The target is an RNA-binding protein from Thermococcus, with this sequence: MKYFVVVSYDDDAERKRVDYLLSKWAERADVEKPRGMTFIIETEQEKEFFEELFSRIEGNPSEKVRIYRVTEEWPELRERSATREYLLAEEEGFVRRFLAYLCSKLGGTFSPEEGTCEVYTRKGRGVIQFSLRGTSRGTVVRVTVSGYGEVVDYLLSRVDEELKPLAGDSYGTL

The starting binder is a nanobody (VHH): DVQLQASGGGSVQAGGSLRLSCVASQNGFGRYVMGWYRQVPGSQRERVALILLEVTFYAGSVEGRFTISRDNAKNSIYLQMNNLKPEDSAVYYCRATYGHIYWGQGTQVTVSS

Predicted starting complex, target first:
């Protein structure tokens, strides 16, 4: 029922994003950020270790020490992905420039060599992969959005709003 | 439906300038991919310049000499053609794309040596 979670982060921005999430969830859940010394120990001498620990506690150990036996367990969550394809009338060079612009418009960071757009939204972090292929009728754009939870559908919808109107089945006779 | 009316063609000597205009009939013009194409008889239309929002593109043969721009208040795009060369002679077509492709009537540009 309770989860004890340890999050390693690479920079202060990542830490702040987690802090913000916990603040939002404080309205919906019992969120506790433990204070004091936290550690993980694995030993076959459990009794001896805890006796030495308790002997160093001032006052009543039951009021100051919380002990949990842990088993590594991942929640039943999987990274999702969703893919759509678009045929755009424009040639690859223009399409690539527009996708970079679209990524910026979404507040994301575009990696031109990989064709990826990393976006942090209120619904979470998502990654948009753009794959382009030139054809006689224009440029085929394959859009794959990856992430956890609702962000996948959200970002795909945002991309669809921009690319669907540009997609043309009108390369034929007009 | 979008109707496009191109104008501004004419005759000019090499090194001269012309400005093409294209007026779109529909509001919301800023959401369209707009552009200029040109065609010499016997050849396919070739892409000259495109614009969508702040994104532009130019064919290599015209880059640095031609500038595409837009005026959303007038539902218009323009092609400023500077330092014209005889090989720029063609019929120029305005094109708009928003789900469908719409073409304007051509305007003739003739550059004499």
């Amino acid at each position: 029922m309770k989860y004890f979670v340890v999050v390693s982060y690479d920079d202060d921005a990542e830490r702040k994003r987690v802090d913000y999430l916990l603040s939002k969830w404080a309205e919906r859940a019992d969120v506790e950020k433990p204070r004091g010394m936290t550690f993980i120990i694995e030993t076959e001498q459990e009794k001896e270790f805890f006796e030495e620990l308790f002997s160093r506690i001032e006052g009543n150990p039951s009021e100051k020490v919380r002990i949990y036996r842990v088993t590594e367990e991942w929640p039943e969550l999987r990274e999702r992905s969703a893919t759509r394809e678009y045929l755009l009338a424009e040639e690859e060079g223009f399409v690539r420039r527009f996708l970079a612009y679209l990524c910026s418009k979404l507040g994301g960071t575009f990696s031109p060599e990989e064709g990826t757009c990393e976006v942090y939204t209120r619904k979470g972090r998502g990654v948009i992969q753009f794959s382009l292929r030139g054809t006689s009728r224009g440029t085929v754009v394959r859009v794959t959005v990856s992430g956890y939870g609702e962000v996948v559908d959200y970002l795909l919808s945002r991309v669809d709003e921009e690319l669907k109107p540009l997609a043309g089945d009108s390369y034929g006779t007009l | 439906d979008v109707q496009l009316q191109a104008s501004g063609g004419g005759s000019v000597q090499a090194g001269g300038s012309l400005r093409l205009s294209c007026v779109a009939s529909q509001n919301g013009f800023g959401r369209y991919v707009m552009g200029w194409y040109r065609q010499v008889p016997g050849s396919q239309r070739e892409r000259v310049a495109l614009i969508l929002l702040e994104v532009t593109f130019y064919a290599g043969s015209v880059e640095g000499r031609f500038t595409i721009s837009r005026d959303n208040a007038k539902n218009s795009i323009y092609l400023q053609m500077n330092n014209l060369k005889p090989e720029d002679s063609a019929v120029y077509y305005c094109r708009a794309t928003y789900g469908h492709i719409y073409w304007g009537q051509g305007t003739q540009v003739t550059v004499s040596s």

All structures and effects described here are computed predictions, assessed at the binding interface, rather than measurements.

The first mutant carries V55R in CDR2, with residues numbered sequentially along each chain. The binder's Val55 rests against Phe94, Arg97, Phe98 and Tyr101 on a target helix. The mutant is expected to be a weaker binder, so the starting design remains the reference, the best design so far. No reliable bound pose emerges. A long, positively charged side chain probably fits poorly among aromatic rings and beside the target's own arginine.

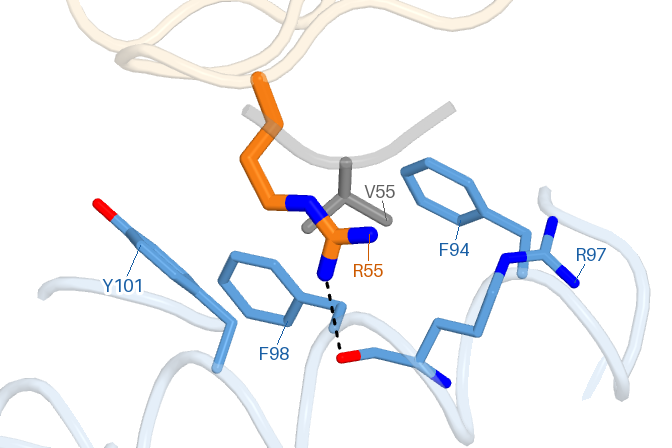
V55R is shown with target Phe94, Arg97, Phe98 and Tyr101, with the old side chain in gray, the new one in orange and target residues in blue. The close-ups each come from a single predicted structure, whose polar contacts are dashed; the text counts only contacts that most of the models share.

In CDR3, I101F puts an aromatic ring in place of the binder's Ile101, which touches Tyr171 and Leu174 at the target's C-terminal end. The predicted effect is negative, and Ile101 stays. The model cannot place this mutant with confidence, so it is only a guess that the ring is too bulky for the site.

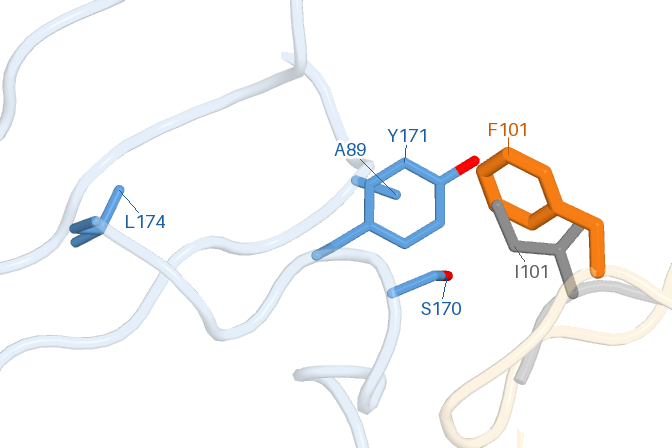
I101F is shown near target Ala89, Ser170, Tyr171 and Leu174.

I101E instead offers a negative charge to the same target pair, Tyr171 and Leu174. Predicted affinity is about the same, and the reference is unchanged. The glutamate makes no lasting contact with the target. Since the isoleucine's packing can be lost at so little cost, it probably contributes little, and the trouble with phenylalanine more likely comes from what the ring adds.

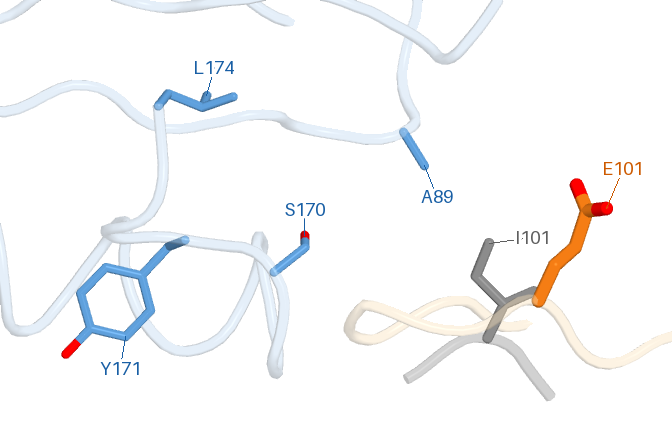
I101E appears with target Ala89, Ser170, Tyr171 and Leu174.

G99Y adds a large side chain to CDR3, where Gly99 uses its backbone to hydrogen-bond with target Ser170 and with the backbone of Pro165. This mutation is expected to enhance affinity, and the mutant becomes the reference. Tyr99 keeps the backbone bond to Pro165 and lies against both Lys164 and Pro165, while the binder's His100 gains a hydrogen bond to target Asp169. The ring seems to cover nonpolar surface, on the proline and the stem of the lysine, that glycine cannot reach.

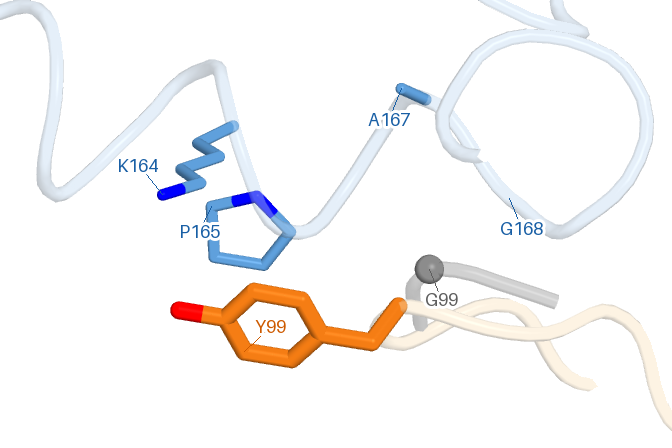
G99Y is drawn beside target Lys164, Pro165, Ala167 and Gly168.

L53P replaces the CDR2 residue Leu53, which leans on target Tyr101. By the model, this mutant is far less likely to bind, and it is set aside. Its position on the target is uncertain. Proline restricts the backbone and lacks an amide hydrogen, so it may distort the loop that also presents the binder's Leu52 and Val55.

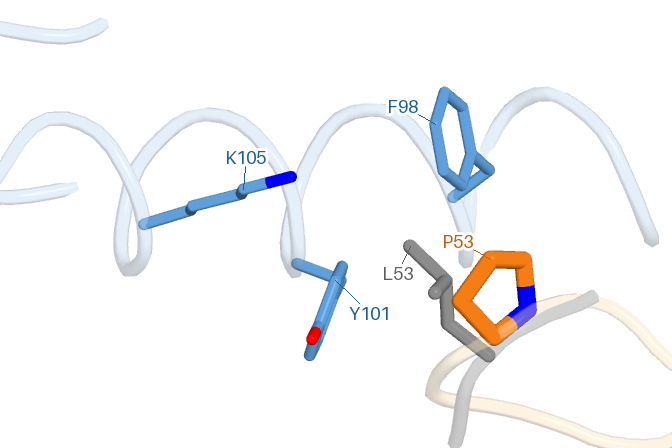
L53P is laid onto the reference pose, with target Phe98, Tyr101 and Lys105.

The binder's Tyr98, in CDR3, sits against target Pro165, and Y98L exchanges its ring for a branched aliphatic group. The exchange is expected to reduce affinity sharply, so Tyr98 is retained. There is no dependable pose from which to read new contacts. Aromatic faces stack well on proline rings, and leucine, though hydrophobic, probably cannot reproduce that fit.

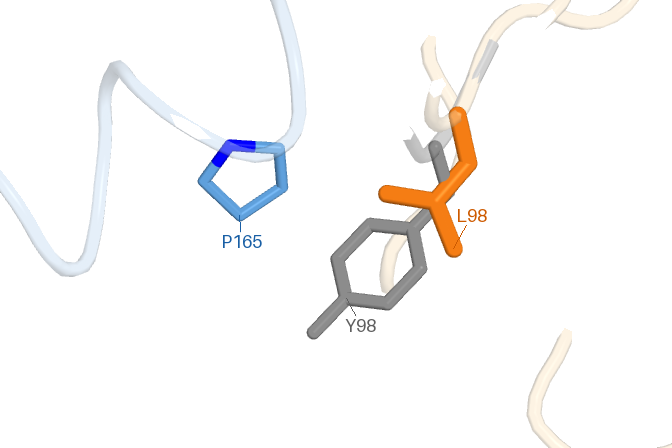
Y98L is shown next to target Pro165.

L53A shortens the binder's Leu53, the neighbor of target Tyr101, to a methyl side chain. The predicted effect is neutral, and the reference keeps its leucine. Ala53 still reaches Tyr101. The full length of leucine thus appears dispensable, which supports the idea that proline at this position disturbs the backbone.

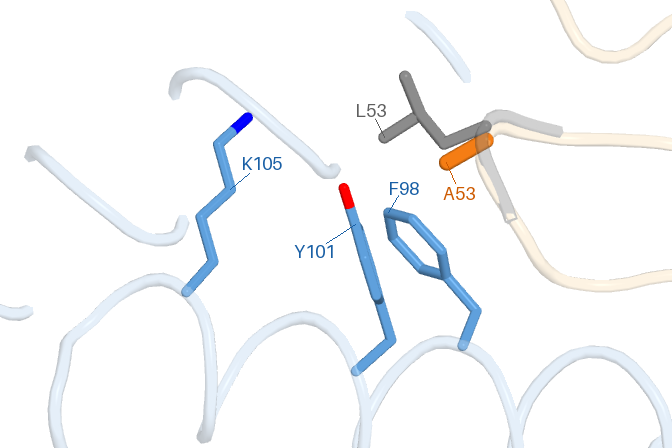
L53A is pictured with target Phe98, Tyr101 and Lys105.

V55T swaps a methyl group for a hydroxyl on Val55, the CDR2 residue nestled among target Phe94, Arg97, Phe98 and Tyr101. The result is expected to be a much weaker binder and is not carried forward. The model finds no convincing way to seat it. Threonine has nearly the shape of valine, so the likely cost is burying a polar group. Together with V55R, this suggests that the site needs a nonpolar occupant.

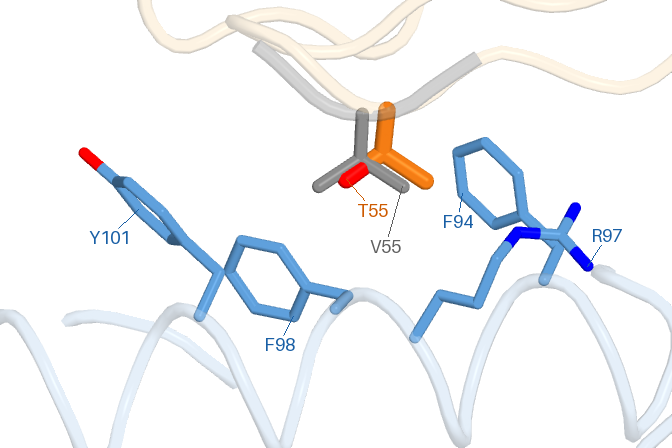
V55T appears among target Phe94, Arg97, Phe98 and Tyr101.

Also in CDR2, L52E introduces a carboxylate where Leu52 meets target Phe94, Phe98 and Leu166. The predicted effect is strongly negative, and the reference stands. The bound arrangement is again unresolved. A glutamate here would presumably have to shed its water to enter a hydrophobic patch that offers no compensating charge.

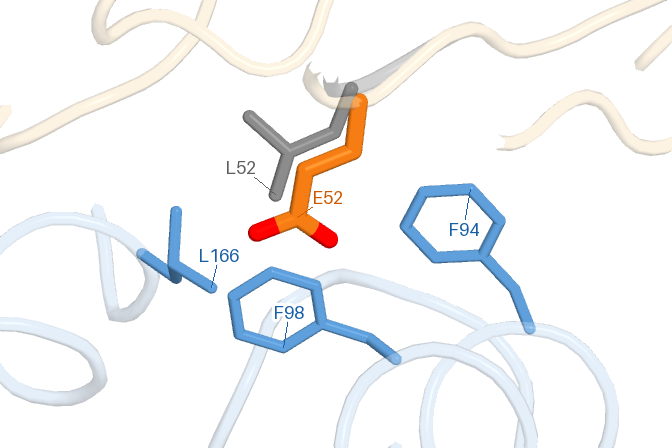
L52E is superimposed on the reference pose, near target Phe94, Phe98 and Leu166.

F57Y adds a hydroxyl to Phe57 of CDR2, whose ring contacts target Phe94 in the reference. It is expected neither to help nor to hurt, and is not adopted. Tyr57 touches Glu91 as well as Phe94, and elsewhere the binder's Arg31 gains a hydrogen bond to the backbone of target Glu161. These additions bring no evident benefit, perhaps because the ring common to both residues does the useful work.

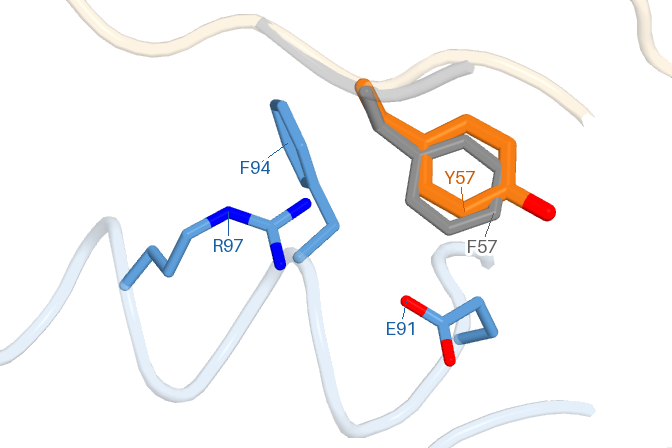
F57Y is drawn with target Glu91, Phe94 and Arg97.

Thr97 in CDR3 only grazes target Glu90 and Leu166, and T97L gives it a longer, nonpolar side chain. This mutant is expected to be a stronger binder and takes over as the reference, now G99Y+T97L. Leu97 packs against Glu90, Leu166 and Gly168, although the binder's Val33 loses touch with target Glu90, and its Leu52 with target Phe94. Filling the space beside Leu166 plausibly outweighs those losses.

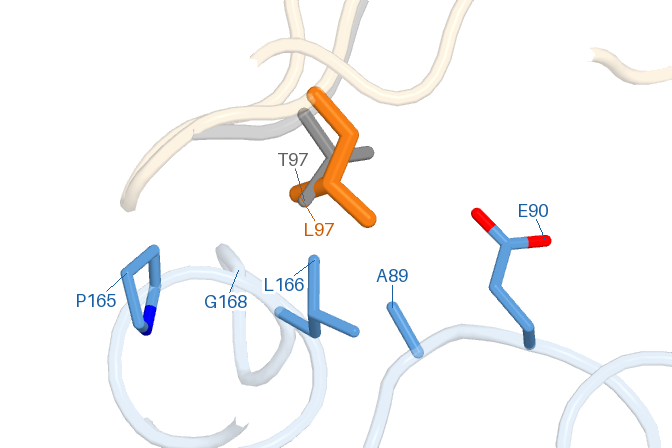
T97L is shown amid target Glu90, Pro165, Leu166 and Gly168.

R31A removes the charge of Arg31, a CDR1 residue in only marginal contact with target Glu161 and Glu162. The mutation is expected to hurt, so the arginine remains. Ala31 has no persistent contact with the target. Opposite charges attract without close packing, which may explain why an arginine near these glutamates matters despite its light touch.

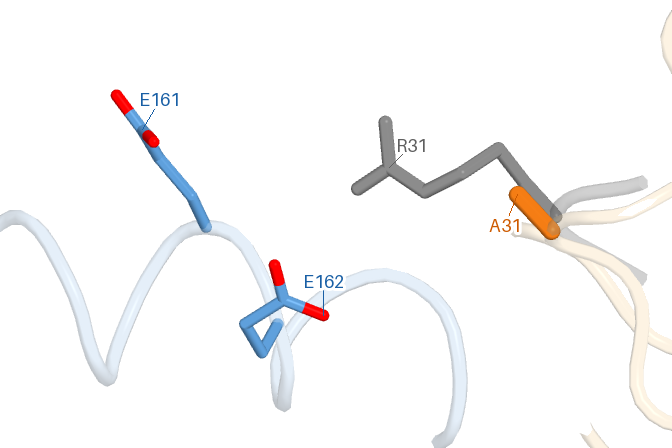
R31A appears beside target Glu161 and Glu162.

T56I alters Thr56 of CDR2, which hydrogen-bonds through its backbone to target Arg97. Expected affinity hardly moves, and the reference keeps threonine. Ile56 forms the same bond. An interaction made by the main chain can survive a change of side chain, which probably accounts for the tolerance.

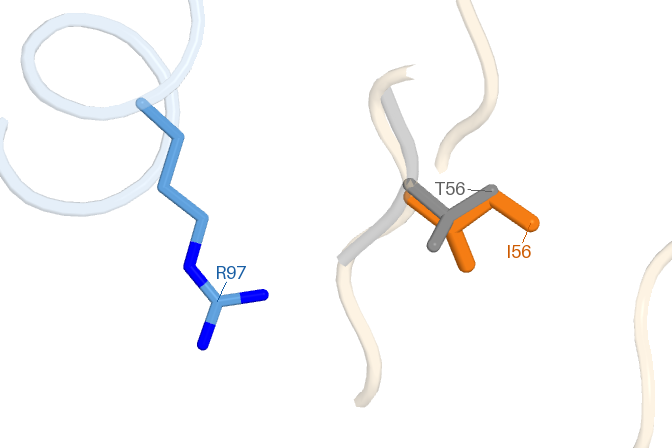
T56I is pictured with target Arg97.

L52F enlarges the binder's Leu52, which in the current reference lies against target Phe98 and Leu166. The model rates this mutant less likely to bind, and it is dropped. Phe52 contacts Phe94 and Phe98 but not Leu166. The binder's framework residue Arg47 gains a salt bridge to target Glu91, yet its Glu54 parts from target Tyr101 and its Val55 from target Phe98. The ring may push the rest of CDR2 out of place. Taken with L52E, this implies that both size and nonpolar character count here.

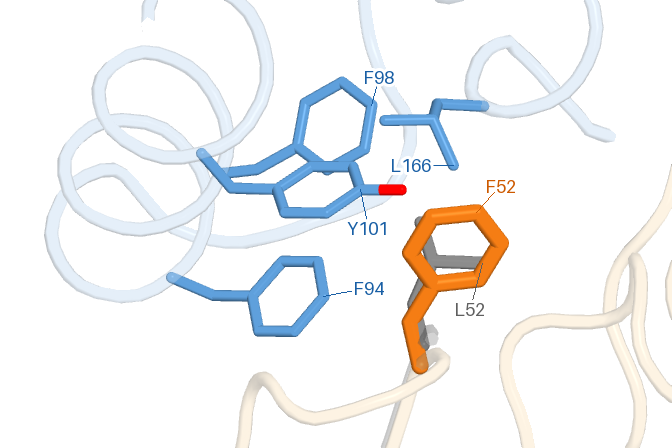
L52F is drawn among target Phe94, Phe98, Tyr101 and Leu166.

In CDR1, V33L adds a carbon to Val33, which touches target Phe94. The predicted effect is positive, making G99Y+T97L+V33L the reference. Leu33 keeps the contact with Phe94 and extends to Glu90 and Leu166, while the binder's Arg47 no longer rests on target Glu91. The longer side chain probably fills more of the gap between the target's hydrophobic residues.

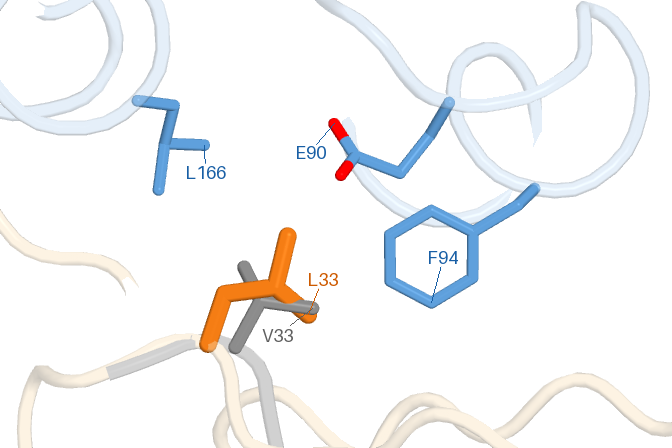
V33L is shown with target Glu90, Phe94 and Leu166.

L97T restores the original threonine in CDR3, where Leu97 now contacts just Leu166 of the target. The reversion is expected to reduce affinity, and leucine is kept. Thr97 also touches Leu166, so the contact partners alone do not explain the difference. Leucine may bury that surface more fully, and the predictions prefer it with either valine or leucine at binder position 33.

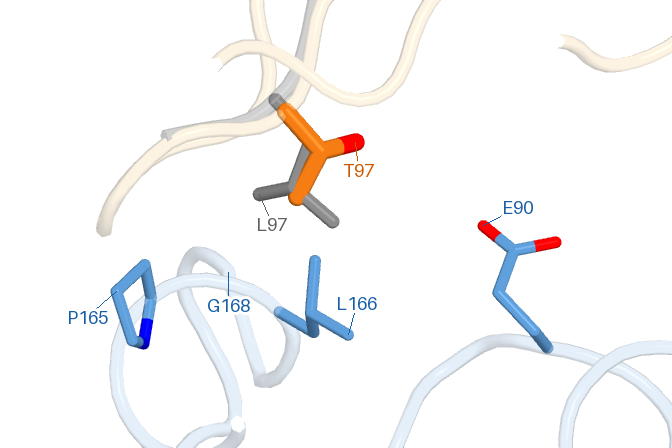
L97T appears with target Glu90, Pro165, Leu166 and Gly168.

L53A is now made in the reference containing Leu33 and Leu97, where the binder's Leu53 still leans on target Tyr101. In this setting the mutation is expected to help, and it joins the reference. Ala53 retains the contact with Tyr101, just as it does in the earlier, neutral mutant, so the contacts leave the gain unexplained. The intervening mutations may have shifted the binder enough to favor a smaller residue.

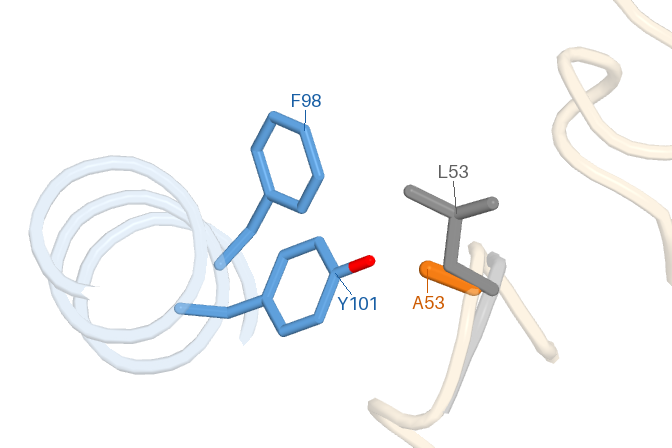
L53A is drawn next to target Phe98 and Tyr101.

The best design overall is V33L+L53A+T97L+G99Y. It is expected to be a much stronger binder than the starting nanobody, although its interface is predicted with only moderate confidence.

Its sequence is: DVQLQASGGGSVQAGGSLRLSCVASQNGFGRYLMGWYRQVPGSQRERVALILAEVTFYAGSVEGRFTISRDNAKNSIYLQMNNLKPEDSAVYYCRALYYHIYWGQGTQVTVSS

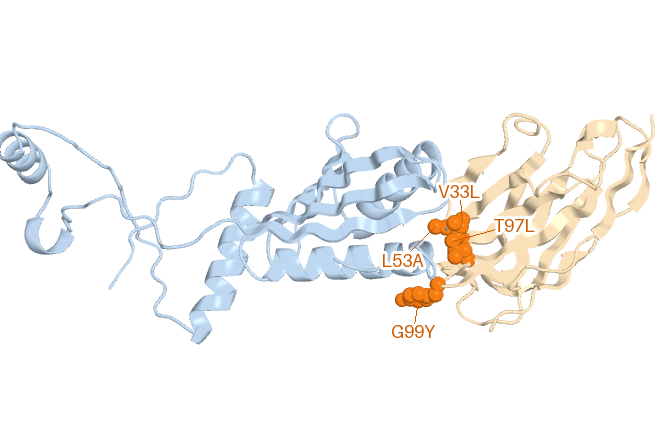
The whole final complex is shown with the target in pale blue, the binder in pale orange and the side chains that differ from the start as orange spheres.

Against this target, the predictions favor a binder that covers the helical surface of Phe94, Phe98 and Tyr101, and the adjoining Pro165 and Leu166, with nonpolar side chains of well-matched size. On the binder, that means valine at position 55, leucines at 33, 52 and 97, an aromatic ring at 57, and tyrosines at 98 and 99 around the target's proline. Alanine suffices at 53 and is preferred once the other mutations are present. Around this core, the modelled binder sets Arg31 near target Glu161 and Glu162, makes backbone hydrogen bonds from positions 56 and 99, and keeps a salt bridge from Arg95 to target Glu90, whose contribution no mutant tests.

The predictions argue against polar or charged side chains at binder positions 52 and 55, phenylalanine at 52 or 101, proline at 53, and loss of the ring at 98 or the arginine at 31. They leave more freedom at binder positions 56 and 101, where isoleucine and glutamate, respectively, make little predicted difference.